The binder in this post covers a mixed surface on a bacterial toxin: part of a helix rich in polar and charged side chains, together with neighbouring loops that carry leucines, isoleucines, prolines and lysines. The binder is a nanobody, a single antibody domain with three variable loops, CDR1 to CDR3, on a supporting framework. Nothing here is measured in a lab, and both the structures and the effects on binding are computed predictions.

The toxin's sequence is: MIANLLEVNQIKLSIQSKKNEVINFLEKLNAILCDNDFNADTDIILIRKKKKKEEEPFSTPYTLLDLDYDVSDVINRLKELTLEEYAETLIDKDDLNPPLLFVFGKELKEKQIYVKVKVKGNRRKHVLCVSFHYAKEKMSFPYA

The starting nanobody is: EVQLVESGGGLVQAGGSLRLSCVASGITDFTGPMAWYRQPPGNERDWVATIVYEITLYADSVKGRFTVSRDNAKNTLYLQMNSLEPEDTATYYCWDYFYDIWGQGTLVTVSS

Structure prediction before any mutation:
Amino acid sequence: MIANLLEVNQIKLSIQSKKNEVINFLEKLNAILCDNDFNADTDIILIRKKKKKEEEPFSTPYTLLDLDYDVSDVINRLKELTLEEYAETLIDKDDLNPPLLFVFGKELKEKQIYVKVKVKGNRRKHVLCVSFHYAKEKMSFPYA
Amino acid sequence: EVQLVESGGGLVQAGGSLRLSCVASGITDFTGPMAWYRQPPGNERDWVATIVYEITLYADSVKGRFTVSRDNAKNTLYLQMNSLEPEDTATYYCWDYFYDIWGQGTLVTVSS
């Protein structure tokens, strides 16, 4: 078993999903984003979480402003995600339905973007993008 | 092709226990996250518990009373329900994250 609990903080749990599980997630993600009936007002939610001043450059609001990105730019970057850009899977302590957040690193010129995302919903599924911000630490990619 | 079949539901007195089972058929590979949900009569389906590898997660309403577990060799997910209350009355469903499929449910009725 390779899915060990992180003892520093039991609320934040990190695991490494199998390759086929990451591929399955990317297929679900793109099934929503690339649907002919896709509606950005209902089918994606982008969380714009602010951070403390010293961590502000690694927040989604700061990153979007610095990149001059709107939601459509974020959608395009999400469509581009690959297995090789997968970093880890986290247990979502704030929303256990469903419990998993998939973390990816996107290279944009000279910087890495930390992307944290899940697919939610029963009848009509939607993308919840919890993070889209400059990475504070260099990211590692187990399948690169 | 892939099916989940719940069993073990029934009528039980308040304070009693039941063990539910969810058996996967048509595949041998349901190693991803699995969950139990329940639908009380006339209500929406509510999340109950999730298992991810060895990690278990519970709704506040069942924490300390319910235990989710899995036997990967038998492709079976379990829900041990102790100290049952009338509010636990519902149809219980298992769900597989990877295949995005549901069982047909098993009815649990808890009488006071």

Residues are numbered straight along each chain, without an antibody numbering scheme. Each step makes substitutions in the parent, meaning the best nanobody so far, and is judged against it.

## Step 1: Ile55Thr

Problem: Which direction does predicted binding move with Ile55Thr?

Solution: Downward. In the parent, Ile55 of CDR2 rests against the toxin's Leu13. Threonine gives up that contact and meets the toxin's Ile91 instead. A smaller, more polar side chain is probably a poorer match for these greasy neighbours. The parent stays.

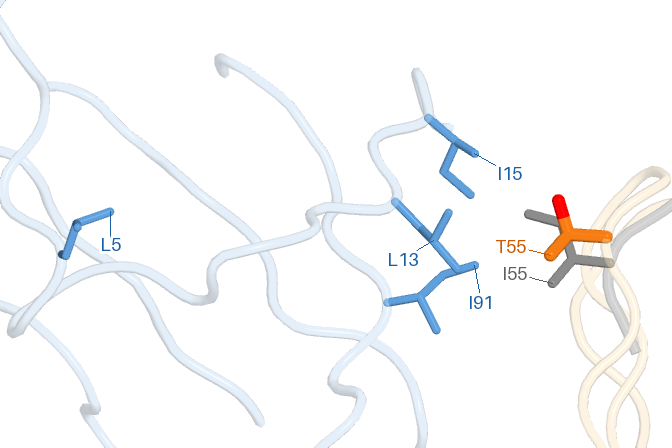
Ile55Thr near the toxin's Leu13, Ile15 and Ile91, with the old side chain gray, the new one orange and toxin residues blue. In every panel, a dashed line is a polar contact in that particular model; a bond that most other predictions lack is treated as absent in the text.

## Step 2: Ile55Leu

Problem: Explain what Ile55Leu does to the nanobody's predicted binding.

Solution: It impairs binding, so Ile55 is kept. Leucine touches the toxin's Leu13 just as isoleucine does, and the contacts alone don't account for the drop. With threonine also falling short, the position may need both isoleucine's hydrophobicity and its particular shape.

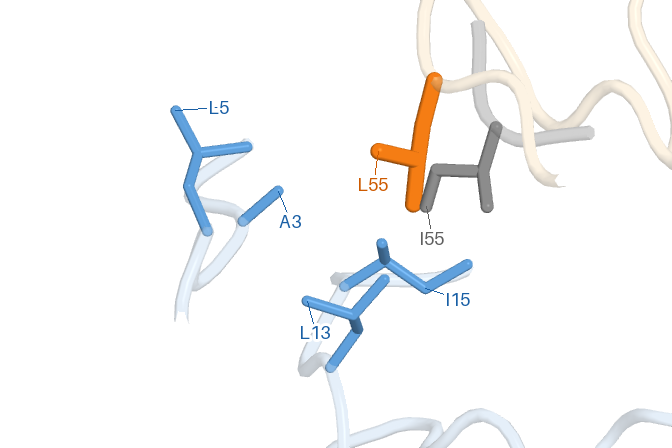
Ile55Leu beside the toxin's Leu5, Leu13 and Ile15.

## Step 3: Tyr53Phe/Phe98Asn

Problem: Would the Tyr53Phe/Phe98Asn variant hurt the nanobody's grip on the toxin?

Solution: Yes, it is predicted to weaken binding. In CDR2, Phe53 still lies against the toxin's Ile15, as the tyrosine does. In CDR3, the parent's Phe98 covers Glu21 and Asn24 of the toxin's helix and makes a backbone hydrogen bond to Asn24. Asparagine touches and hydrogen-bonds to Glu21 but loses Asn24, while framework Trp47 picks up the toxin's Asn97. Reduced coverage of the helix may matter, though this pair can't tell us which substitution is responsible. Neither is kept.

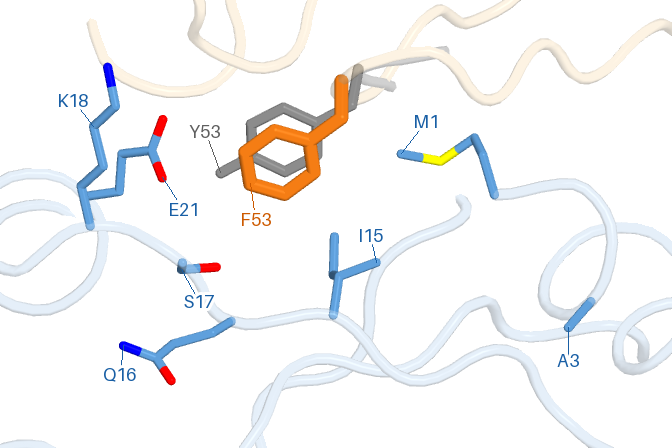
The Tyr53Phe half of the pair, near the toxin's Ile15, Lys18 and Glu21.

## Step 4: Thr31Asp

Problem: Which way does predicted binding go with Thr31Asp?

Solution: Nowhere much; it stays about flat. Thr31 in CDR1 hydrogen-bonds to the toxin's Lys18, and aspartate turns this into a salt bridge, a pairing of opposite charges. It also sits close to the toxin's negative Glu21, so repulsion may cancel the attraction. Elsewhere, the nanobody's Thr50 loses touch with the toxin's Pro99. The parent is unchanged.

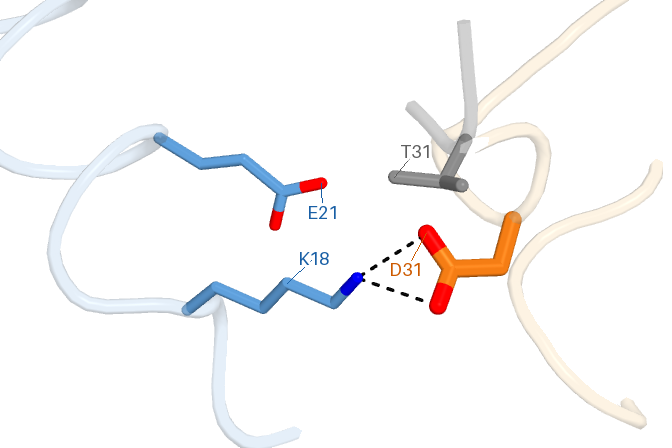
Thr31Asp with the toxin's Lys18 and Glu21.

## Step 5: Tyr53Phe

Problem: Explain what Tyr53Phe does to predicted binding on its own.

Solution: It impairs binding and is dropped. Tyr53 leans on the toxin's Ile15, whereas phenylalanine here finds no consistent contact. The two differ only by a hydroxyl, which may help seat the ring. This substitution could account for the loss in step 3, although there the ring still reaches Ile15.

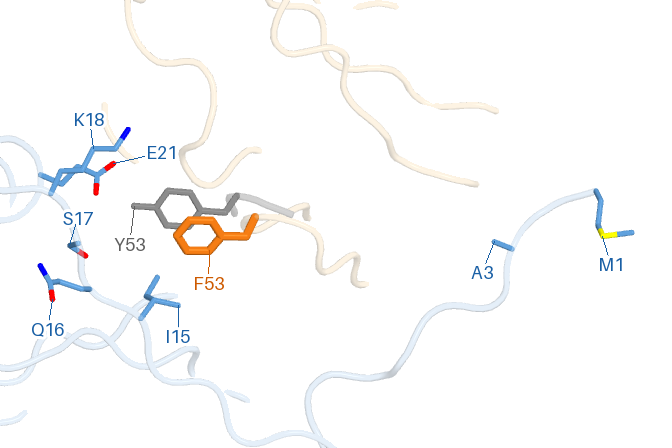
Tyr53Phe beside the toxin's Ile15, Gln16, Ser17 and Lys18.

## Step 6: Thr50Ile/Tyr53Trp

Problem: Would the Thr50Ile/Tyr53Trp variant loosen the nanobody's hold?

Solution: No, predicted binding holds roughly steady. Both CDR2 positions change partners on the toxin: position 50 moves from Pro99 to Leu96, and position 53 from Ile15 to Met1 and Lys18. The nanobody's Leu57 also gains the toxin's Leu13. The larger side chains seem to trade one set of contacts for another, though one could be masking the other's effect. We keep the parent.

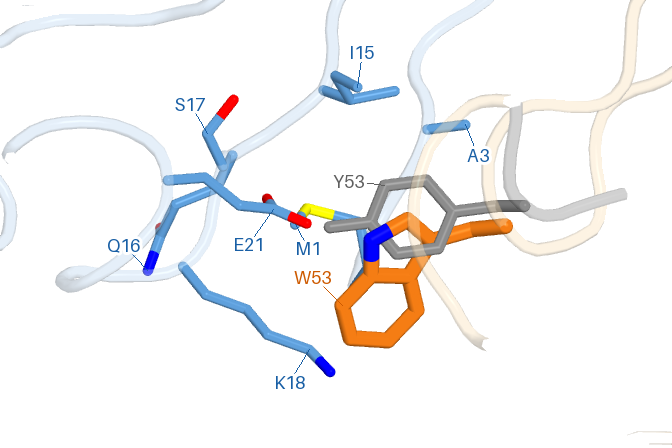
The Tyr53Trp half of the pair, near the toxin's Met1, Ile15 and Lys18.

## Step 7: Thr31Ser

Problem: Which direction does predicted binding take with Thr31Ser?

Solution: Neither; it stays about level. Serine retains threonine's hydroxyl and its hydrogen bond to the toxin's Lys18, so the missing methyl group appears to matter little. The nanobody's Thr50 again comes away from the toxin's Pro99, at no evident cost. The parent stands.

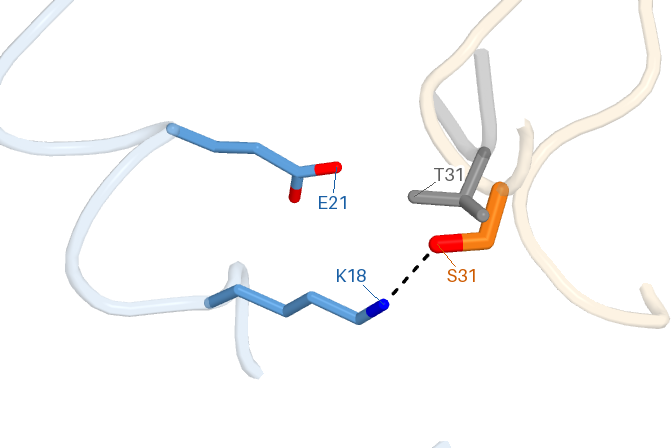
Thr31Ser next to the toxin's Lys18 and Glu21.

## Step 8: Phe98Leu

Problem: Explain how Phe98Leu affects predicted binding.

Solution: It leaves binding essentially unchanged. Like phenylalanine, leucine lies across the toxin's Glu21 and Asn24 and makes the backbone hydrogen bond to Asn24. The nanobody's Tyr53 adds a hydrogen bond to the backbone of the toxin's Lys18. A bulky nonpolar side chain seems sufficient at 98, aromatic or not, but with no gain, Phe98 stays.

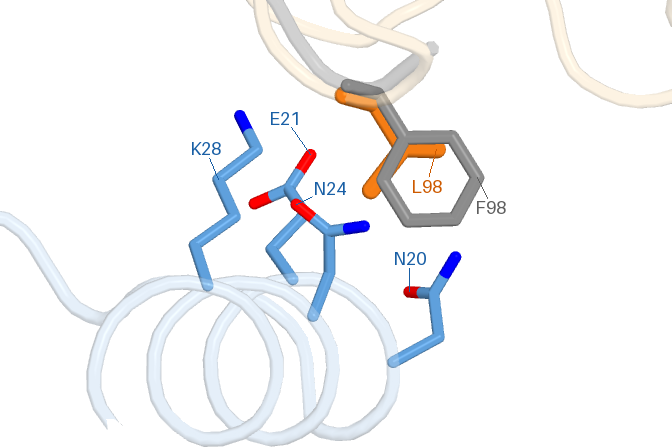
Phe98Leu against the toxin's Asn20, Glu21, Asn24 and Lys28.

## Step 9: Asp100Ala

Problem: Would the Asp100Ala variant hurt the nanobody's grip?

Solution: Yes, it is predicted to weaken binding sharply. Asp100 in CDR3 forms a salt bridge with the toxin's Lys125, which small, uncharged alanine cannot do. The variant has no reliable modelled placement on the toxin, so its contacts can't be read. The charge pair is plausibly an anchor, and Asp100 is retained.

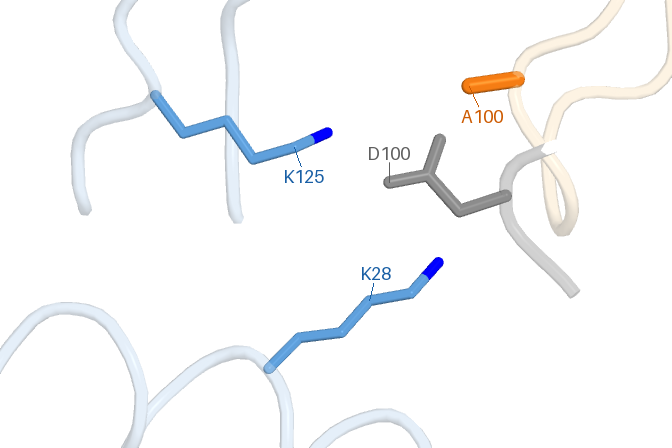
Asp100Ala with the toxin's Lys28 and Lys125.

## Step 10: Thr31Asn/Tyr53Gly

Problem: Which direction does predicted binding move with Thr31Asn/Tyr53Gly?

Solution: Steeply downward. In the parent, Thr31 bonds to the toxin's Lys18 and Tyr53 meets its Ile15; the variant yields no trustworthy bound structure. Glycine is the likelier cause, since it removes a whole ring and loosens the loop, while position 31 tolerates aspartate and serine. Neither substitution is tested alone, however, and both are discarded.

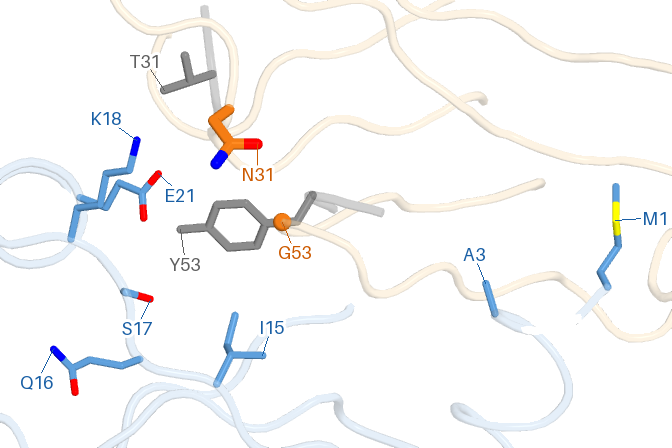
Thr31Asn/Tyr53Gly near the toxin's Ile15, Lys18 and Glu21.

## Step 11: Leu57Ser

Problem: Explain what Leu57Ser does to predicted binding.

Solution: It impairs binding severely. Leu57 of CDR2 nestles against the toxin's Ile91 and Leu96, and with serine it is no longer clear where the nanobody sits. A short polar side chain presumably leaves that hydrophobic patch poorly covered. Leu57 remains.

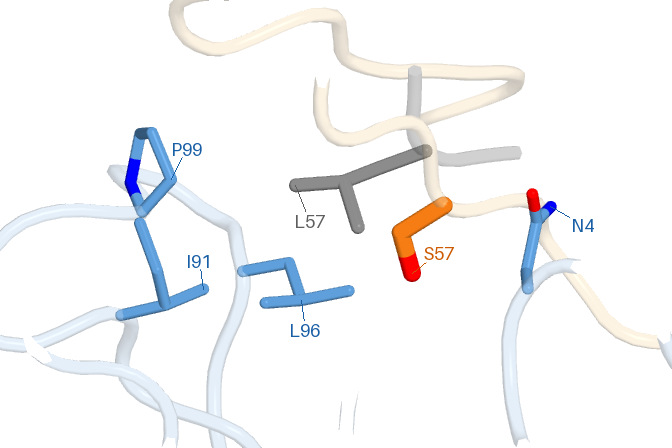
Leu57Ser beside the toxin's Ile91, Leu96 and Pro99.

## Step 12: Asp29Tyr

Problem: Would the Asp29Tyr variant weaken the nanobody's hold?

Solution: No, it is predicted to improve it greatly. Asp29 in CDR1 has no lasting contact with the toxin. Tyrosine reaches the helix, lying against Asn20 and Glu21 and hydrogen-bonding to Glu21, and the nanobody's Tyr53 now touches Glu21 too. The gain likely comes from putting an idle position to work, and removing a negative charge near that glutamate may also help. This variant becomes the parent.

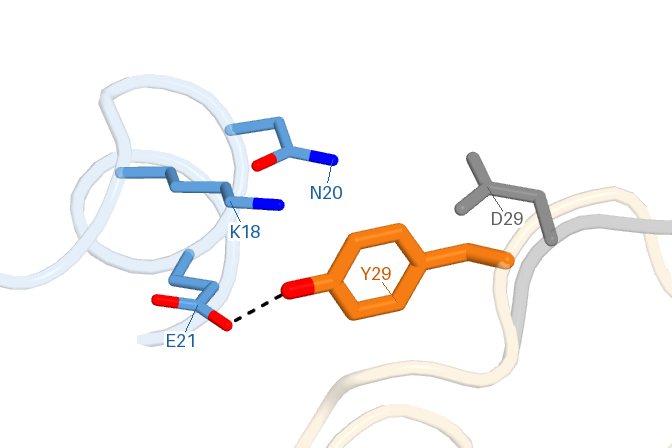
Asp29Tyr with the toxin's Lys18, Asn20 and Glu21.

## Step 13: Thr31Glu/Tyr97Asp

Problem: Which way does predicted binding move with Thr31Glu/Tyr97Asp?

Solution: Upward. In the current parent, Thr31 only grazes the toxin's Lys18, and glutamate forms a salt bridge with it. In CDR3, Asp97 gives up tyrosine's contact with the toxin's Pro98 but preserves the backbone hydrogen bond to its Lys28 and adds a salt bridge to that lysine.

Matching both lysines with acids is a reasonable explanation, though the credit can't be divided. Aspartate at 31 also reaches Lys18 in step 4, without benefit, so glutamate's extra length, the different parent or Asp97 could be the difference. Both substitutions carry forward.

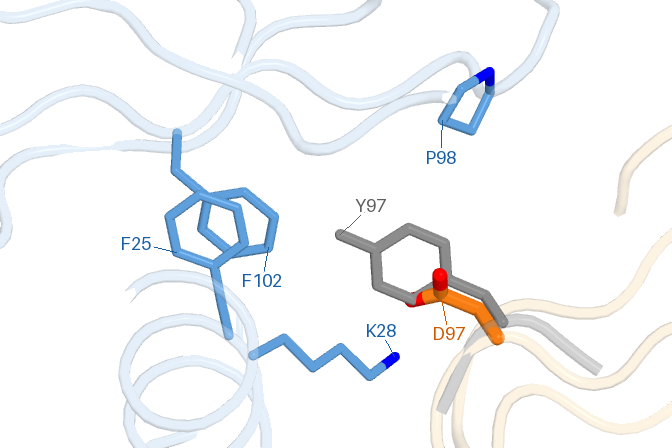
The Tyr97Asp half of the pair, near the toxin's Lys28, Pro98 and Phe102.

## Step 14: Pro33Leu

Problem: Explain what Pro33Leu does to predicted binding.

Solution: It enhances binding. Pro33 in CDR1 touches the toxin's Leu100, while leucine spans both Leu100 and Pro98, probably covering this nonpolar loop more fully. Nearby nanobody residues adjust: Trp47 gains the toxin's Asn97 and Pro98, Val52 shifts from its Leu100 to its Ile15, and Thr50 leaves its Pro99. Leu33 joins the parent.

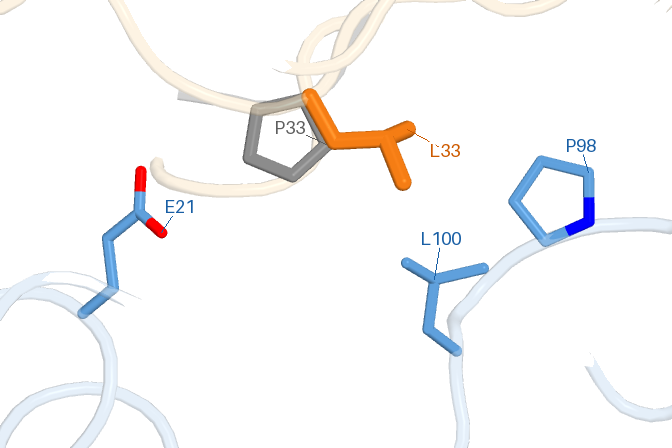
Pro33Leu beside the toxin's Pro98 and Leu100.

## Step 15: Phe98Glu

Problem: Would the Phe98Glu variant hurt the nanobody's grip?

Solution: Yes, predicted binding falls a long way. In this parent, Phe98 lies over the toxin's Asn20, Glu21 and Asn24, with a backbone hydrogen bond to Lys28. The glutamate variant can't be placed with any certainty. It likely sacrifices the nonpolar cover that leucine preserves, and brings a negative charge toward Glu21. Phe98 stays.

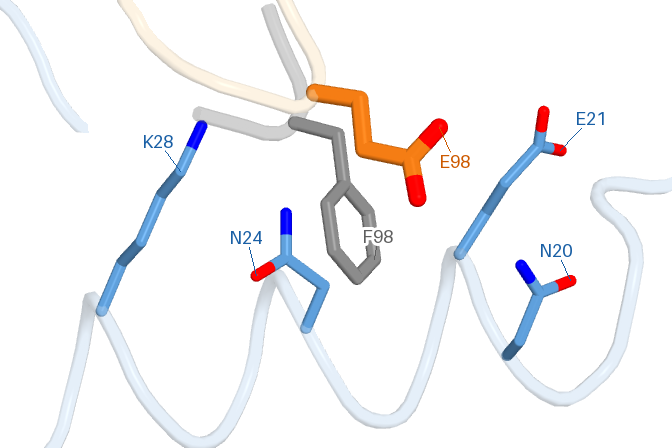
Phe98Glu against the toxin's Asn20, Glu21, Asn24 and Lys28.

## What this toxin wants from a binder

The best design is Asp29Tyr/Thr31Glu/Pro33Leu/Tyr97Asp. It is predicted to bind far better than the starting nanobody, and its interface is modelled with confidence.

Its sequence is: EVQLVESGGGLVQAGGSLRLSCVASGITYFEGLMAWYRQPPGNERDWVATIVYEITLYADSVKGRFTVSRDNAKNTLYLQMNSLEPEDTATYYCWDDFYDIWGQGTLVTVSS

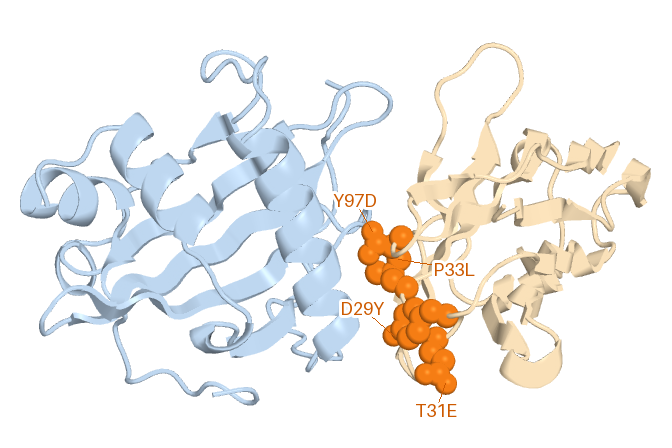
The final complex, with the toxin pale blue, the nanobody pale orange and side chains that differ from the start as orange spheres.

The predictions favor large, uncharged side chains over the toxin's helix around Glu21. The nanobody supplies Tyr29, the biggest single gain, and Phe98, where leucine serves about as well in the starting design. Tyr53 links this area to the toxin's Ile15, and in the final model hydrogen-bonds to Glu21 and the Lys18 backbone.

They also favor acids facing the toxin's lysines: Asp100 for Lys125 and, supported only as a pair, Glu31 for Lys18 and Asp97 for Lys28.

On the toxin's greasy loops, the preference is for well-fitted hydrophobic side chains: Leu33 on Pro98 and Leu100, Val52 and Ile55 on Ile15, and Leu57 on Ile91. The nanobody's Tyr37, Trp47 and Trp95 also contact the toxin's Leu96 to Pro98 stretch, but are never varied.

The changes to avoid, by these predictions, are removing the charge at nanobody position 100, making 57 small and polar, putting an acid at 98, and swapping Ile55 for threonine or leucine, or Tyr53 for phenylalanine.